# Side-chain chemistry of a minibinder against a Paraburkholderia DUF6984 protein

The site on this DUF6984 family protein from Paraburkholderia mixes exposed aromatic and aliphatic side chains with charged ones, mostly acidic. A binder has to cover the greasy parts of its strands and loops without burying charges unpaired. All structures and binding effects described here are computed, not measured.

Target sequence: MLRQLTEGETAFIRQIASRLEPADGERLLSDLACARAESQLEDGSLVHFYLDGYVRPAHVGQHTFPFEGRLTDADGAAVCVLLFADPGNRLLELEFLRWADGYLQGPDWATLQIVVKPSPL

Starting minibinder, 67 residues: MSEEIKEFIEKFGDEEDKILVLRILKYIRQGTAEEKLADIADDHDLSAEEIYYIYEKLREEVEREKQ

This is the structural model for those sequences.
Amino acid sequence: MLRQLTEGETAFIRQIASRLEPADGERLLSDLACARAESQLEDGSLVHFYLDGYVRPAHVGQHTFPFEGRLTDADGAAVCVLLFADPGNRLLELEFLRWADGYLQGPDWATLQIVVKPSPL
Amino acid sequence: MSEEIKEFIEKFGDEEDKILVLRILKYIRQGTAEEKLADIADDHDLSAEEIYYIYEKLREEVEREKQ
Repeated sequence: MLRQLTEGETAFIRQIASRLEPADGERLLSDLACARAESQLEDGSLVHFYLDGYVRPAHVGQHTFPFEGRLTDADGAAVCVLLFADPGNRLLELEFLRWADGYLQGPDWATLQIVVKPSPL
Repeated sequence: MSEEIKEFIEKFGDEEDKILVLRILKYIRQGTAEEKLADIADDHDLSAEEIYYIYEKLREEVEREKQ
């Protein structure tokens, strides 16, 4: 079911955009302004973004933005959050990876720290 | 996750490799792994043969957990 992005999702994406080259950051913020979200998994660990008026290119691949978030889950477990772009560099998906056993329970966005990922590109 | 899978993950020294394993395990447990393998391979610069080999090993470990 399509929904508005949460405050945490929005803030995370804005923080990534502020760290990108200006043109890339502006594009990401423009995408964010027209984005709606849909959780793809029951635990909420994969979120797909739909951009109003945009038809994505055929799925030939995807890539991460060069930053990741680190958070704490509701039970104290470490969580990594990744942001993905499609081949046109448009906002595509957000994914949580829990570093402990079990399903994602409720990531605490107040604990968010952004770290640089080395890009293979 | 079982202690065997935790030990398997801890053997990887590279955080990127640990992320790869965690992603595949998540999707295996969610029942959608085969649909996601191509995307994961692209994200981690792996060939179809490499991602499938890793997937099969992890699928076997998850099946062992259920027994």

The binder initially meets the site mainly through helices 2 and 3. Each variant is made from, and compared with, the best design so far.

## R23T/Y27M/K36R/D39F

R23T/Y27M/K36R/D39F has lower predicted affinity and is dropped. Beforehand, binder R23 and Y27 bond to target E95 while covering nearby hydrophobic residues, binder K36 pairs with target E93, and binder D39 touches target Q62. The variant cannot be placed reliably. Losing the bonds to E95 is a plausible cause, but no substitution is tested alone.

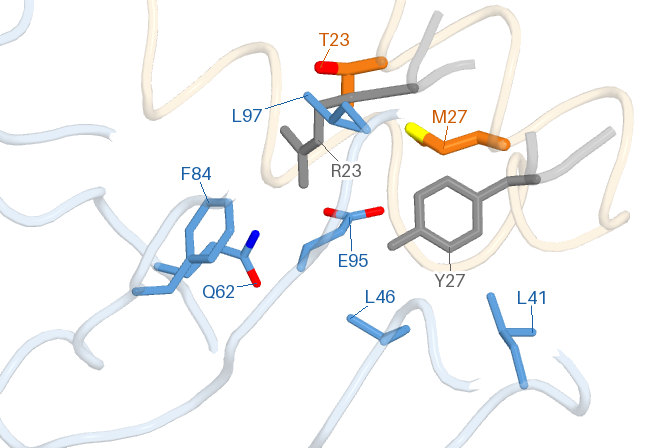
R23T and Y27M near target L41, L46, F84, E95 and L97, with old side chains gray, new ones orange and target residues blue. The close-ups each come from a single predicted structure, whose polar contacts are dashed; the text follows the consensus of the predictions, so the two can differ.

## I19L

With I19L, predicted affinity is about the same, so isoleucine stays. This helix 2 side chain trades contact with target W99 for target C80, suggesting that either isomer finds comparable nonpolar surface.

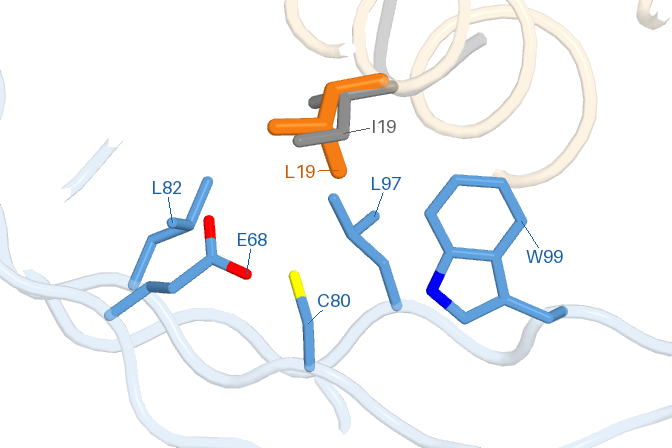
I19L near target C80, L82, L97 and W99.

## K26Y

K26Y is expected to be a weaker binder and is not kept. From helix 2, the lysine forms a salt bridge with target E95 and hydrogen bonds to target S45 and the backbone of F96. The tyrosine variant has no dependable modelled position. A bulky, neutral ring probably cannot replace an ammonium group among these oxygen atoms.

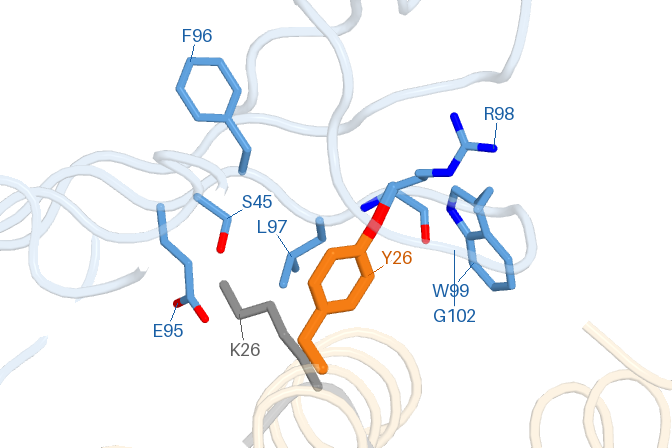
K26Y near target S45, E95, F96 and L97.

## K36Y/A41I

K36Y/A41I is expected to be a stronger binder, and both helix 3 substitutions carry forward. Binder position 36 exchanges a salt bridge with target E93 for contact with target L46, while position 41 has no lasting contact either way. Elsewhere, binder R23 gains a hydrogen bond to target Q62, and binder Y27 loses touch with L46. A ring against leucine may be worth more than the ion pair, although isoleucine could contribute through the binder's fold.

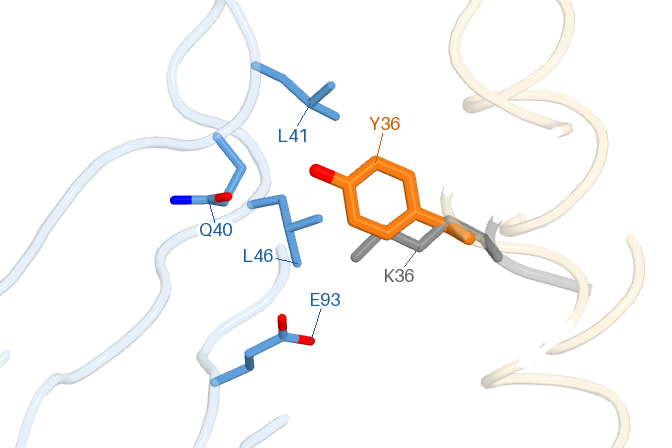
K36Y near target Q40, L41, L46 and E93.

## D43T

Predicted affinity is higher with binder substitution D43T, which is kept. The helix 3 aspartate lies along target G61 and Q62, hydrogen bonding to that loop's backbone. Threonine bonds to Q62 and also reaches target F84. Its hydroxyl and methyl groups seem suited to this boundary between polar loop and aromatic ring.

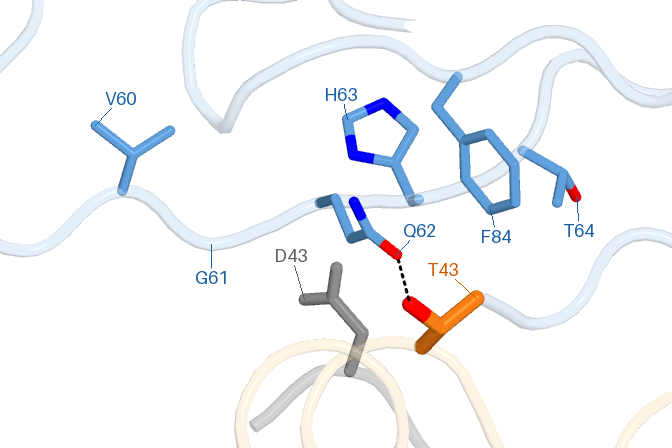
Binder D43T near target G61, Q62, H63 and F84.

## E16D/Q30R/D42S

E16D/Q30R/D42S has higher predicted affinity and becomes the best design so far. On helix 2, R30 turns a hydrogen bond with target D43 into a salt bridge and stays against target Y103, while binder D16 preserves the pairing with target K117. On helix 3, S42 rests on target G61 and bonds to the Q62 backbone, which the aspartate only grazed. Either new interaction could explain the gain.

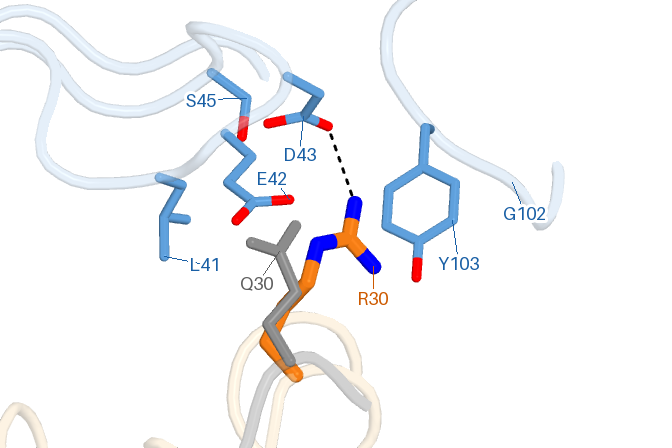
Q30R near target L41, D43 and Y103.

## E15K/K26I/R30M/D39E

E15K/K26I/R30M/D39E is expected to be a far weaker binder and is discarded. It replaces the binder's salt-bridge partners for target R70 (E15), E95 (K26) and D43 (R30), and lengthens an acid already near target E93. No trustworthy complex emerges. Stripping the positive charges from positions 26 and 30 is a likely cause, though the effects cannot be separated.

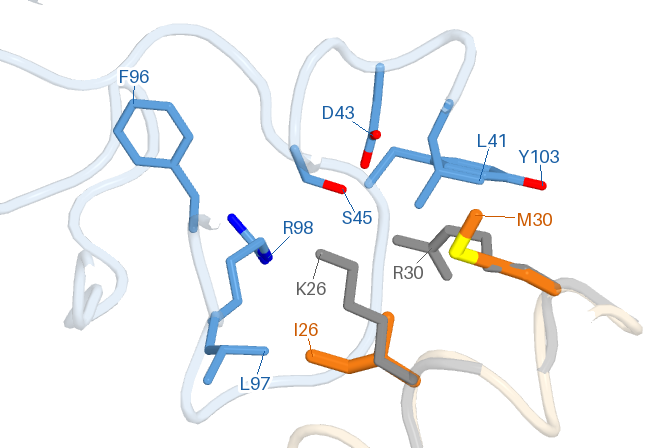
K26I and R30M laid onto the earlier design's pose, near target D43, S45, F96 and Y103.

## S47P

S47P leaves predicted affinity essentially unchanged and is not adopted here. Neither residue at this binder loop position touches the target consistently, and the loop appears to tolerate proline's restricted backbone.

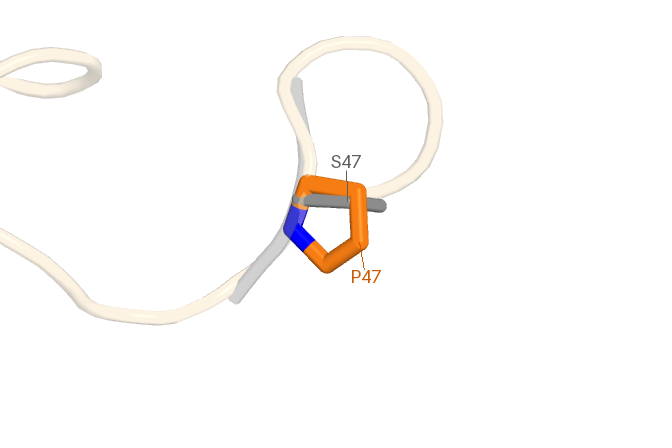
S47P, with no target residue close enough to draw.

## R29K

R29K is expected to bind about equally well, so the best design so far stands. Both helix 2 side chains form a salt bridge with target D101, a contact that apparently does not require arginine's broader charged group.

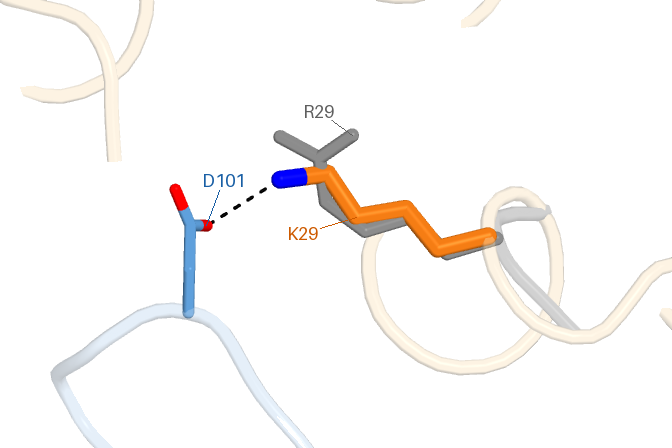
R29K beside target D101.

## K11S

For K11S, predicted affinity is higher, and serine carries forward. This helix 1 position has no persistent contact with the target before or after, so the contacts do not explain the gain.

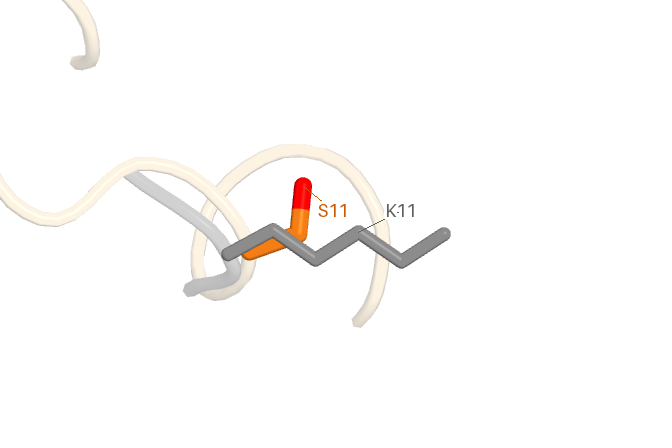
K11S, with no target residue within drawing range.

## E35K

E35K makes no appreciable difference to predicted affinity and is left out. Neither helix 3 side chain engages the target steadily, which may be why reversing the charge matters little.

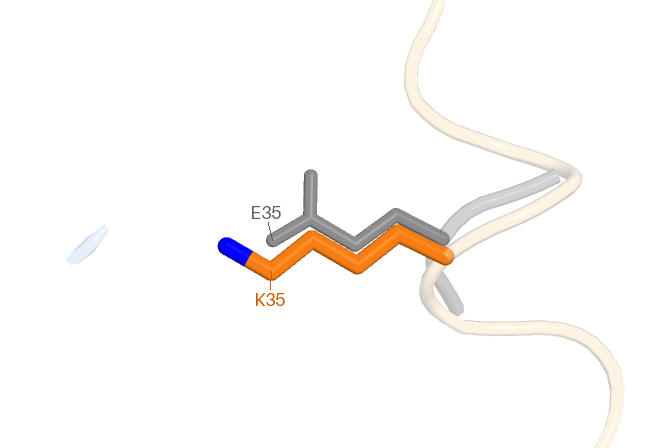
E35K, with no target residue near enough to show.

## E15H/T32V

E15H/T32V is expected to be a stronger binder, and both substitutions are retained. On helix 2, E15 pairs with target R70 but sits close to the negative charge of target E68. Histidine gives up that salt bridge, hydrogen bonds to E68 and lies against target W99. On helix 3, V32 just brushes target L41. Relief of repulsion and added ring contact offer a reasonable explanation, but valine's share is unknown.

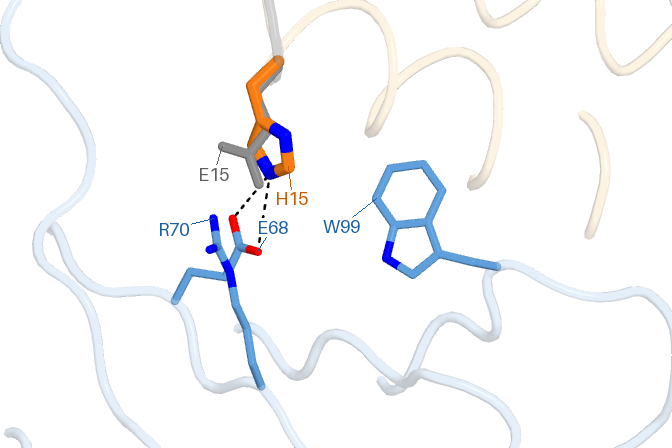
E15H near target E68, R70 and W99.

## M1L/K18R/Y27S/R30Q

Predicted affinity for M1L/K18R/Y27S/R30Q is far lower, and the variant is dropped. Binder positions 1 and 18 keep their contacts with target D101 and W99, respectively. The small S27, however, loses tyrosine's hydrogen bond and packing with target E95, and binder Q30 offers target D43 a hydrogen bond in place of a salt bridge. These helix 2 losses are the likeliest causes, singly or together.

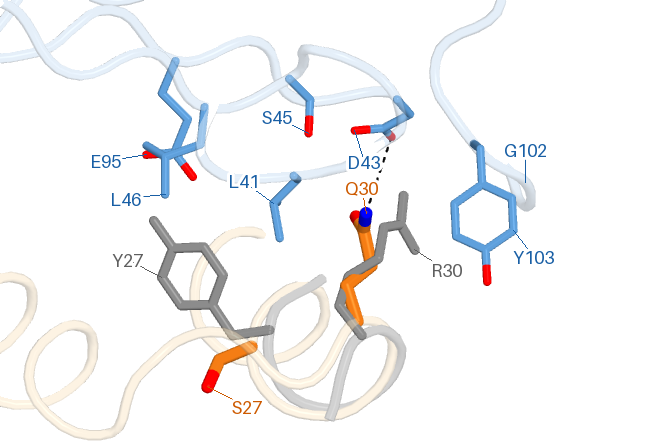
R30Q and Y27S near target L41, D43, E95 and Y103.

## R29K/A38Q/I40V/S47P

R29K/A38Q/I40V/S47P has higher predicted affinity, and all four substitutions carry forward. Binder K29 maintains the salt bridge with target D101, while Q38 and V40 in helix 3 and P47 in the loop make no regular contact. Elsewhere, binder M1, L22 and V32 settle against target A100, R98 and L41, respectively. Since R29K and S47P are each neutral alone, the helix 3 substitutions or the combination may subtly adjust the fit.

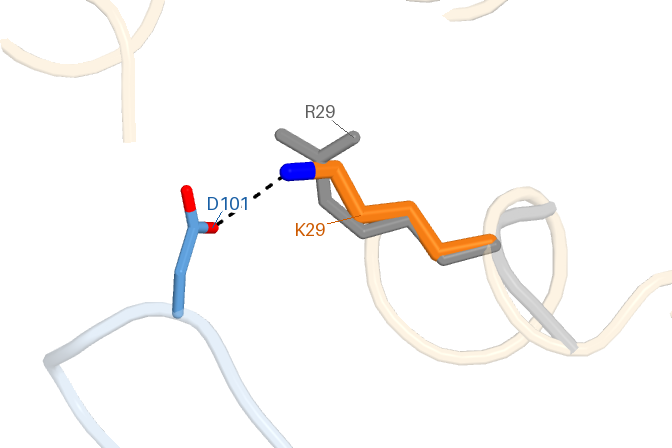
R29K next to target D101.

## K29E

With K29E, predicted affinity holds roughly level, and lysine stays. A salt bridge to target D101 gives way to neighbouring negative charges, which would ordinarily be unfavorable. The contacts do not account for this tolerance, although water may screen the pair.

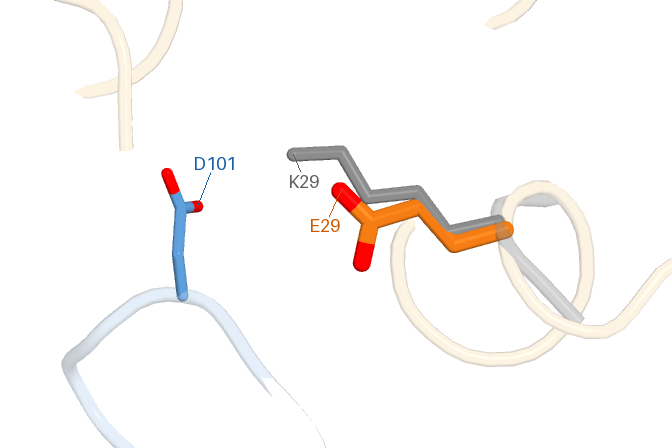
K29E beside target D101.

## K26T/R30E

K26T/R30E is expected to be a much weaker binder and is not kept. Threonine only skims target S45 and L97, losing lysine's bonds to S45, E95 and F96. Binder E30 still touches target Y103 but now presents a negative charge to target D43. Both changes plausibly hurt, in line with the other variants that remove these positive charges.

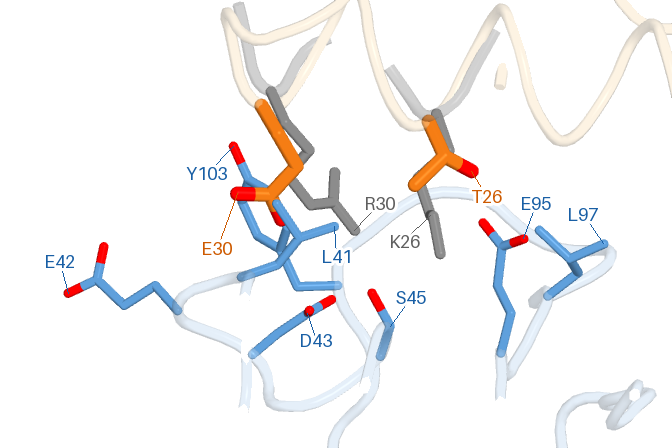
K26T and R30E near target D43, S45, E95 and Y103.

## The resulting design

The best design overall carries K11S/E15H/E16D/R29K/Q30R/T32V/K36Y/A38Q/I40V/A41I/D42S/D43T/S47P. Its predicted affinity is far higher than the starting design's, and its interface is modelled with confidence.

Final sequence: MSEEIKEFIESFGDHDDKILVLRILKYIKRGVAEEYLQDVISTHDLPAEEIYYIYEKLREEVEREKQ

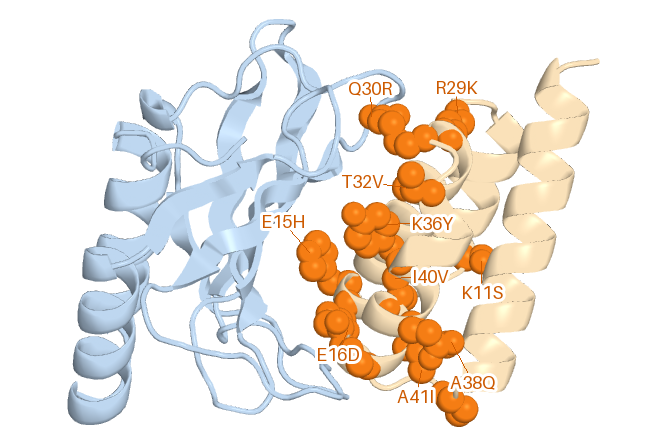
The whole final complex, with the target pale blue, the binder pale orange and side chains that differ from the start as orange spheres.

## What this target wants

The predictions favor a helix 2 with long, positive side chains: K26 among target S45, E95 and the F96 backbone, and R30 against target D43 and Y103. Binder R23 and Y27 also bond to E95. Of these four positions, only 26 is tested alone. Nearby, binder I19 and L22 supply aliphatic cover for target L97 and W99, with leucine also tolerated at 19, and histidine at 15 appears to suit target E68.

On helix 3, the predictions favor threonine at 43, between target Q62 and F84. Tyrosine at 36 against target L46 and serine at 42 beside the Q62 backbone have support only from combined substitutions. Charge at binder positions 29 and 35 matters little.

The changes to avoid are those accompanying lower predicted affinity: replacing K26 with an uncharged residue, making position 30 neutral or acidic, and removing the groups at binder positions 23 and 27 that reach target E95.